Biochemist: The target is an ArnR1-like winged helix-turn-helix domain-containing protein from Adhaeribacter, possibly just one domain of it: MNLNFTNYQKYTNHLISAEQKQFDQHRKHILQFCRDAQSRCAILKHIEVAESYENYKKYIVRLITERFLNYTDPRHPQSPKQTFVITQKGLNYLKAIS

Our starting nanobody, numbered sequentially along its chain, is: QVQLVESGGGLVQAGDSLRLSCAASGRTYIIDIMGWFRQALGKEREFVAVISSSGGKAYYTDSVKGRFTISRDNAKNTVYLQMNSLKPEDTAVYYCARKVLILDERTGQERLVQYWGQGTQVTVSS

The predicted pose of the binder on its target:
């Protein structure tokens, strides 16, 4: 590995570490907020990120995939009235990091 | 799965500017770091620039600082390299690079994966 490629790995590791910490903080705040059912808009506003489809996927859909959140209406996953609530796995996670 | 398609290369004279684009396909990733490398004939591939997932932080190799600017448009899933004050030494094939964190939904394991584009030629004549 040449010096230039080593610098790339150093920079990417730094960026990854910072971004992972930021995501972990957002995850905590979303899960705390979603102890009560909350809309997509309310969640993204709560963590102060722009309301976009990309941020919905990044922050909310990922937590559903990880089973920390659930849809309250799983029969209509794309409903504009959809809300999201913390799962038991999510509650256990919050307890573990407290 | 992931495809990276570079464009914007060409033949220019020293002092000119070029803007490279790299369109990325694939799903949304929580960590999605993009960058540029280059490889001159007979040389090893070298790092040029890298940009954070949000676009808010960038790093450059010393030889391009002040002349090159990396940016991204996340709505288009595209990274750019604005190359100003080009020198013959900048002549190379430029490769788009993308490093993403992939979640394996079956196991819950996360894995970093590095992707490369096919490259676009930039030639700077004196």
């Amino acid at each position: 590995m040449n010096l230039n490629f080593t610098n790339y790995q150093k920079y990417t590791n730094h960026l990854i570490s910072a971004e992972q910490k930021q995501f972990d903080q957002h995850r905590k705040h979303i899960l705390q907020f979603c102890r009560d059912a909350q809309s997509r808009c309310a969640i993204l506003k709560h963590i102060e990120v722009a309301e976009s489809y990309e941020n919905y996927k990044k922050y909310i859909v990922r937590l559903i995939t990880e089973r920390f959140l659930n849809y309250t209406d799983p029969r209509h996953p794309q409903s504009p009235k959809q809300t999201f609530v913390i799962t038991q796995k999510g509650l256990n996670y919050l307890k573990a990091i407290s | 799965q992931v495809q990276l398609v570079e464009s914007g290369g060409g033949l220019v004279q020293a002092g000119d500017s070029l803007r490279l684009s790299c369109a990325a396909s694939g799903r949304t990733y929580i960590i999605d770091i993009m960058g540029w490398f280059r490889q001159a004939l007979g040389k090893e591939r070298e790092f040029v620039a890298v940009i954070s997932s949000s676009g808010g932080k960038a790093y450059y190799t010393d030889s391009v600082k002040g002349r090159f600017t990396i940016s991204r448009d996340n709505a288009k899933n595209t990274v750019y390299l604005q190359m100003n004050s080009l020198k013959p030494e900048d002549t190379a094939v430029y490769y788009c690079a993308r490093k993403v964190l992939i979640l394996d939904e079956r196991t819950g394991q996360e894995r970093l994966v590095q992707y490369w584009g096919q490259g676009t030629q930039v030639t700077v004549s004196s």

Where does it sit?

Structural biologist: Mostly on helices. Its framework covers the target's N4, F5, Y8 and Y11, while its CDR loops reach L15, I16, E19 and a charged patch including K58, R62 and E66. Every structure here is computed, and each change in binding is a model's estimate of the interface, with nothing measured.

Biochemist: What does E105R in CDR3 do?

Structural biologist: It ranks higher and becomes the baseline. Arginine rests against the target's T65 as glutamate did, while the binder's L103 loses contact with E66. No salt bridge appears, but a positive charge may suit the vicinity of that target glutamate.

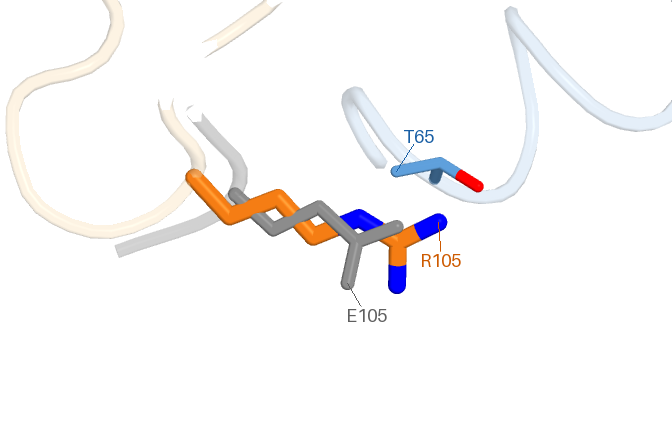
E105R beside the target's T65, with the old side chain gray, the new one orange and target residues blue. Throughout, dashed lines are the polar contacts of just the one model drawn; the text follows the consensus of the predictions, so the two can differ.

Biochemist: How about V50G in CDR2 with L101Y in CDR3?

Structural biologist: That ranks far lower, with no reliable placement on the target. V50 lies against the target's Y8, and L101 only grazes Q20. Glycine may leave a cavity, or tyrosine may be too bulky; the pair cannot tell us which.

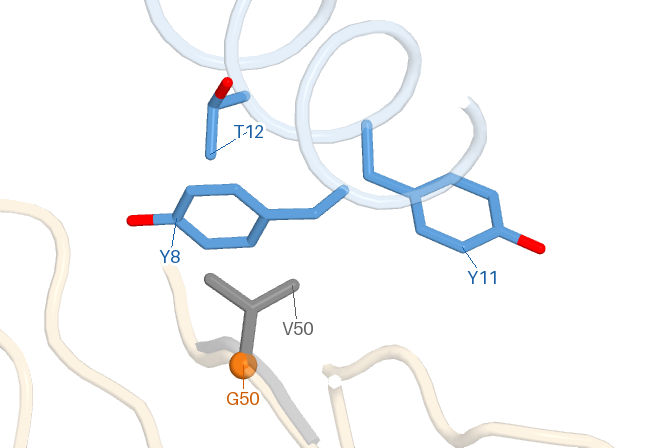
V50G laid onto the earlier design's pose, with the target's Y8, Y11 and T12.

Biochemist: And I31R in CDR1?

Structural biologist: Predicted affinity is far lower, and the model cannot dock it with confidence. I31 makes a hydrophobic contact with the target's I16, for which a long, charged side chain is probably a poor substitute.

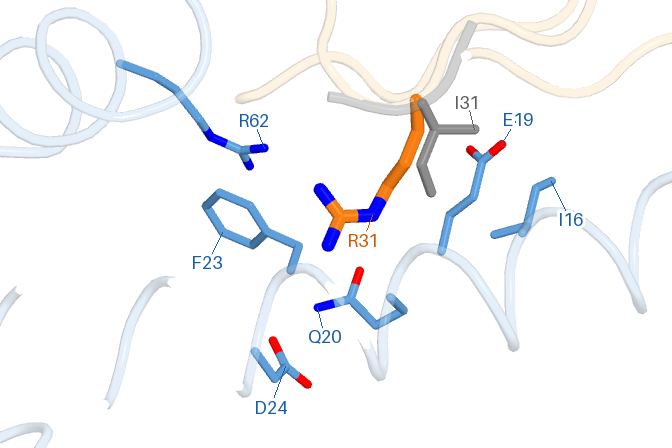
I31R amid target residues including I16, E19, Q20 and F23.

Biochemist: What happens with E110L and L112F, both in CDR3?

Structural biologist: The design ranks lower. Leucine escapes the like charge of the target's E66 but gives up a salt bridge to R62, which it now hardly reaches. Phenylalanine keeps the contact with the target's I16, while the binder's K99 loses its hydrogen bond to T12. Either the lost bridge or the added bulk could be responsible.

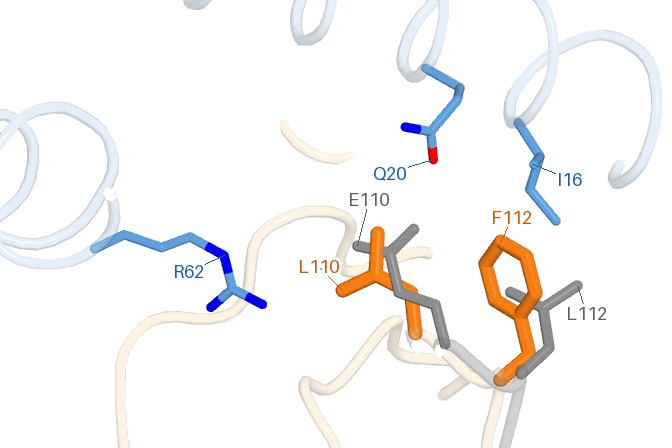
E110L and L112F with the target's I16, Q20 and R62.

Biochemist: Suppose we make S54D in CDR2 and Q109E in CDR3.

Structural biologist: Predicted affinity is higher, so both join the baseline. Neither position touches the target consistently, before or after, so the contacts do not explain the gain.

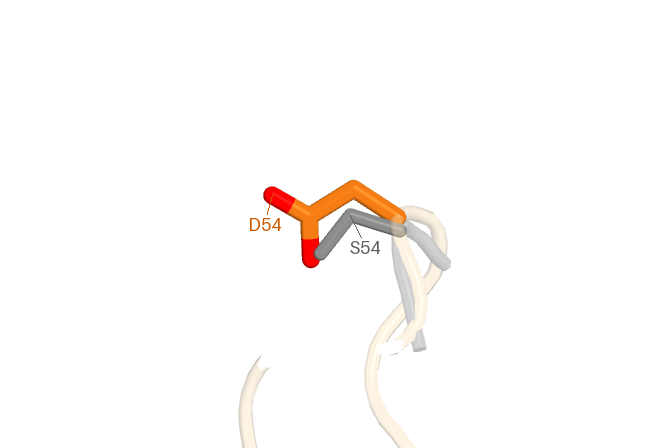
S54D, with no target residue close enough to draw.

Biochemist: How does I31N in CDR1 fare alongside K57P in CDR2?

Structural biologist: It ranks far lower and has no dependable binding mode. In the baseline, I31 meets the target's I16 and Q20, and the binder's K57 leans on L15. A polar residue at 31 may be the problem, as with arginine, though proline could also distort CDR2.

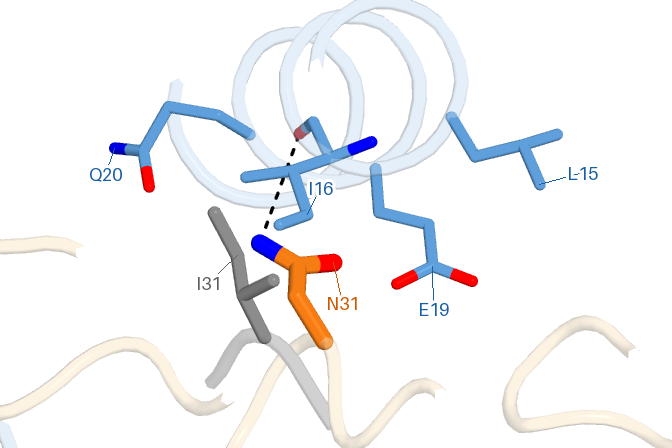
I31N with the target's L15, I16, E19 and Q20.

Biochemist: What about I102V in CDR3?

Structural biologist: It ranks about the same, and I102 stays. Neither side chain has a lasting target contact, so one methyl group probably matters little. The binder's Q114 and W116 ease away from the target's Y8 and F5 without evident cost.

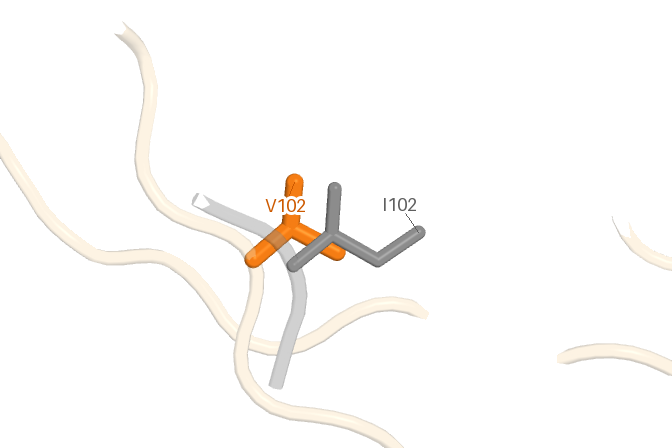
I102V, with no target residue within drawing range.

Biochemist: And its neighbour, L103T?

Structural biologist: Here predicted affinity is lower. Leucine lies along the target's R62 and E66, whereas the shorter threonine only brushes R62, and the binder's T28 loses its hydrogen bond to the target's K57. Leucine's reach seems useful in this setting.

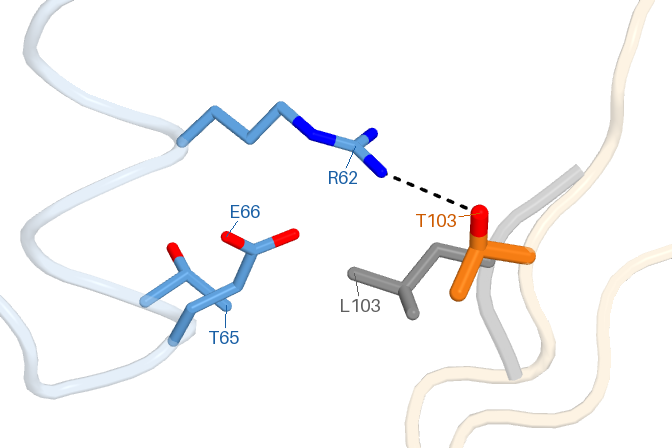
L103T near the target's R62, T65 and E66.

Biochemist: What do T28F and Y29Q do in CDR1?

Structural biologist: Together they rank lower. T28 hydrogen-bonds to the target's K57 and touches K58, which Y29 also skims. Neither new residue holds a contact. Phenylalanine has no hydroxyl to offer the lysine, which may be part of the loss.

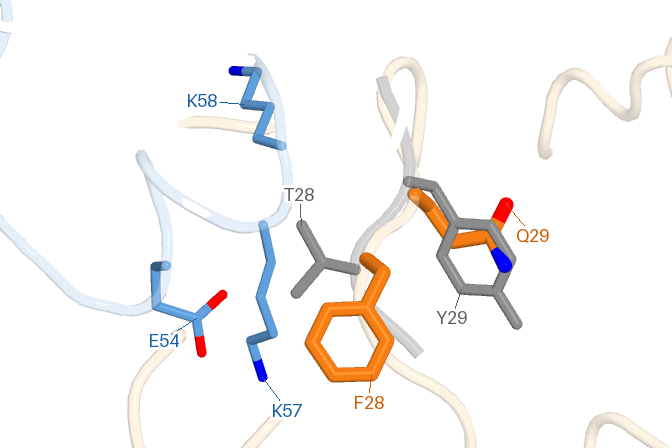
T28F and Y29Q with the target's E54, K57 and K58.

Biochemist: How about A97Y with L112W, at either end of CDR3?

Structural biologist: This design ranks far lower. Position 97 trades a faint contact with the target's Y8 for one with T12, and tryptophan still meets I16. The binder's T28 comes away from the target's K57 and K58. Two large rings may shift the nanobody's seating, though I cannot single out either.

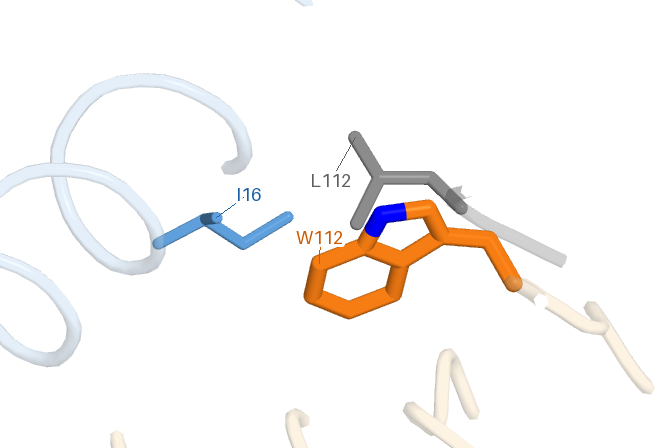
L112W beside the target's I16.

Biochemist: Take I30G in CDR1 with L103T and E110T in CDR3.

Structural biologist: That ranks higher, and all three enter the baseline. Glycine gives up the target's F23 and scarcely reaches R62. T103 settles against T65 and E66, and T110 touches E66 without a like charge, though the R62 salt bridge is gone. The binder's T28 lets go, but its R27 forms a salt bridge with the target's E54, its Y29 meets the target's K57, and its G108 backbone hydrogen-bonds to K89. Since L103T alone ranks lower, the gain plausibly comes from the loops resettling together.

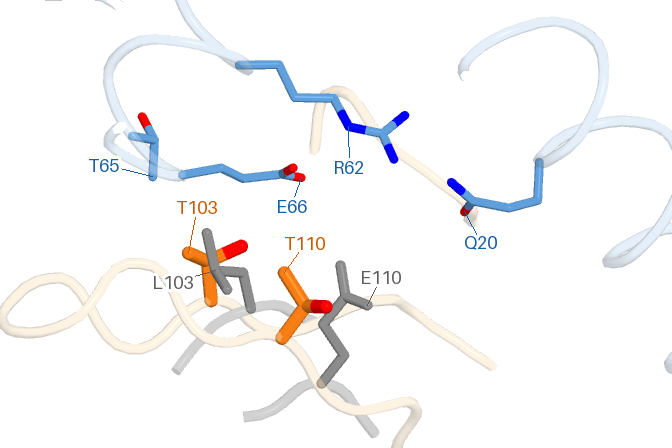
L103T and E110T with the target's Q20, R62, T65 and E66.

Biochemist: What of V50M in CDR2 plus T103D in CDR3?

Structural biologist: Predicted affinity is far lower, and no trustworthy complex emerges. Methionine may crowd the space V50 fills against the target's Y11 and L15, while aspartate would put a negative charge beside E66, where T103 sits. Either could suffice.

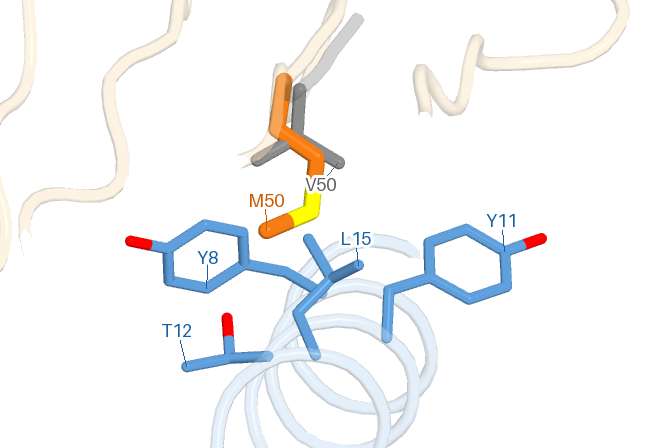
V50M with the target's Y8, Y11, T12 and L15.

Biochemist: What if T110E restores the original residue there?

Structural biologist: It ranks far lower. Glutamate again faces the like charge of the target's E66, without recovering the bridge to R62. The binder's R27 and G108 also lose their links to E54 and K89. This single replacement shows that position 110 matters in the current baseline, probably through repulsion.

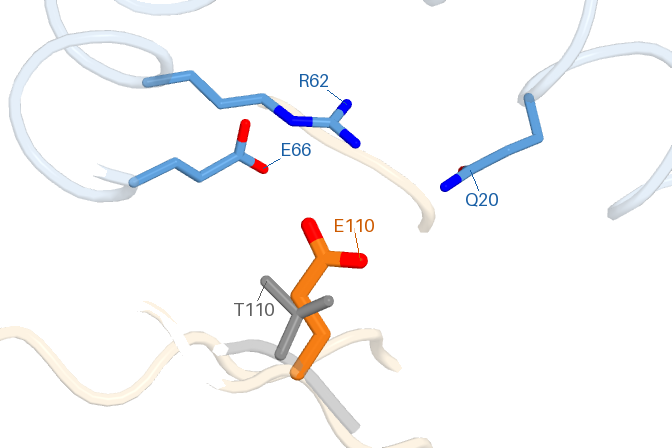
T110E near the target's Q20, R62 and E66.

Biochemist: How do G30E, I51V and G108E do, one in each CDR?

Structural biologist: They rank far lower. The binder's E30 touches the target's F23 and forms a salt bridge with R62, E108 swaps a backbone hydrogen bond to K89 for a salt bridge, and position 51 remains at the fringe of L15. Yet the binder's R27, Y29 and T103 lose the target's E54, K57 and T65, respectively. New salt bridges may not repay a disturbed loop arrangement.

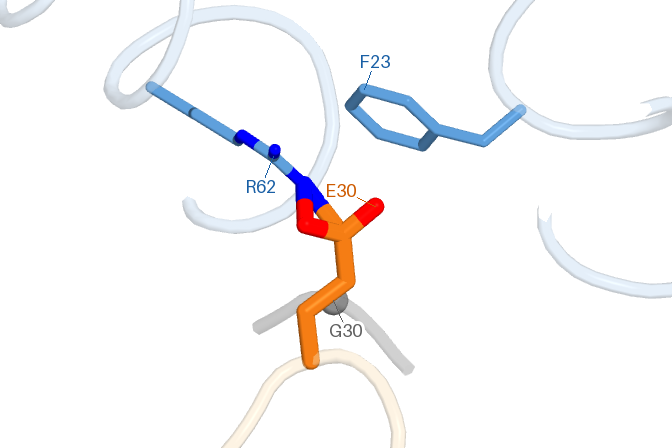
G30E with the target's F23 and R62.

Biochemist: And K57N in CDR2 with G108V in CDR3?

Structural biologist: Predicted affinity is lower. Asparagine lacks lysine's long carbon chain and nearly loses the target's L15. Valine touches the target's E66 and R67 but drops the K89 hydrogen bond, and the framework's E46 and T61 lose theirs to N4. Both replacements remove something plausibly useful.

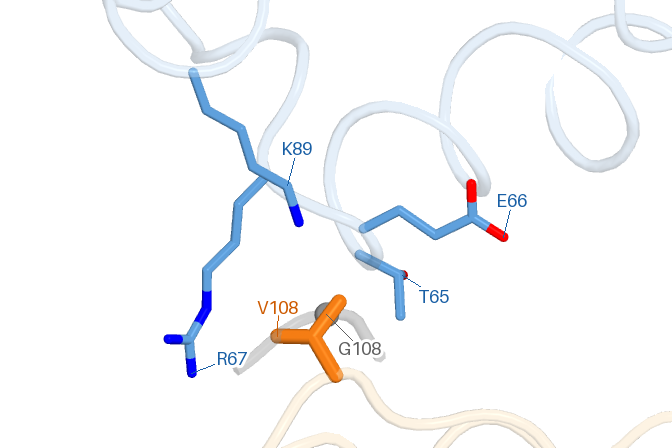
G108V among the target's T65, E66, R67 and K89.

Biochemist: What does S53T in CDR2 change?

Structural biologist: The rank is essentially unchanged, and S53 stays. Threonine also carries a hydroxyl and keeps both backbone and side-chain hydrogen bonds to the target's E19. In CDR1, R27 loses its salt bridge while Y29 and I33 gain contacts, perhaps an even trade.

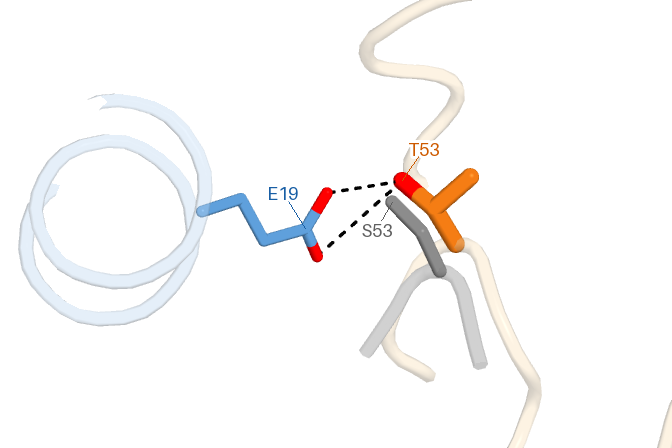
S53T beside the target's E19.

Biochemist: How about Y29R and I33F in CDR1?

Structural biologist: The pair ranks lower. Arginine extends from the target's K57 to V61 and R62, and phenylalanine adds I16 and E19 to T12 and L15. However, the binder's R27 and G108 lose their links to E54 and K89. Arginine among positive charges, or a ring displacing the loops, could outweigh the wider contact.

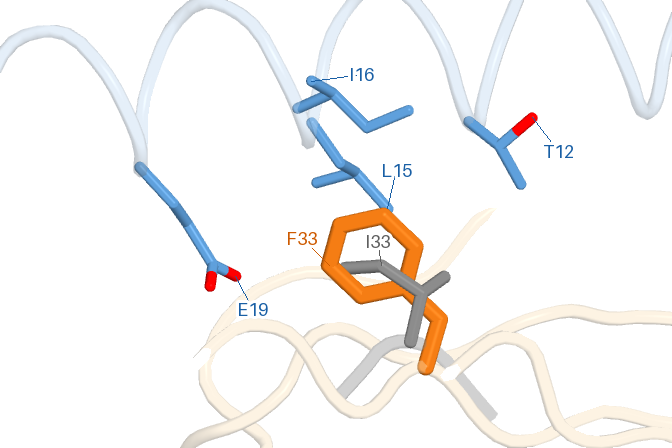
I33F with the target's T12, L15, I16 and E19.

Biochemist: Which design is best overall?

Structural biologist: The one carrying I30G, S54D, L103T, E105R, Q109E and E110T. It ranks far higher than the start, and its predicted interface is confident: QVQLVESGGGLVQAGDSLRLSCAASGRTYGIDIMGWFRQALGKEREFVAVISSDGGKAYYTDSVKGRFTISRDNAKNTVYLQMNSLKPEDTAVYYCARKVLITDRRTGETRLVQYWGQGTQVTVSS

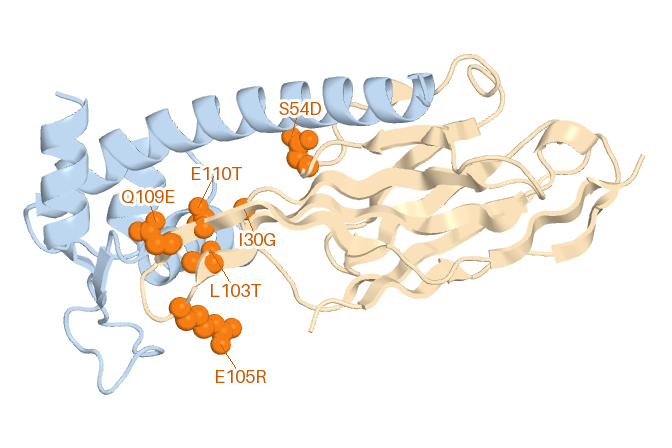
The whole final complex, with the target pale blue, the binder pale orange and side chains that differ from the start as orange spheres.

Biochemist: So what does this target want from a binder?

Structural biologist: The predictions favor a mostly hydrophobic face along the target's stretch from F5 to I16. The binder's aromatic F37, F47, Y59 and W116 cover it, along with the aliphatic I31, I33, V50 and L112. Position 31 appears to need a nonpolar side chain. Designs that resize 33, 50 or 112 all rank lower, though each carries another replacement.

Around that face, the predicted complex holds the target's E19 with a small hydroxyl residue at 53, N4 with the framework's E46 and T61, and E54 with R27. Near the target's T65 and E66, the predictions favor arginine at 105 and threonines at 103 and 110, the latter two in combination with glycine at 30. Glycine at 108 offers its backbone to the target's K89. D54 and E109 help as a pair, for no visible reason.

The predictions argue against a negative charge facing the target's E66, polar residues at binder position 31, and extra bulk or salt bridges gained at the expense of existing loop contacts.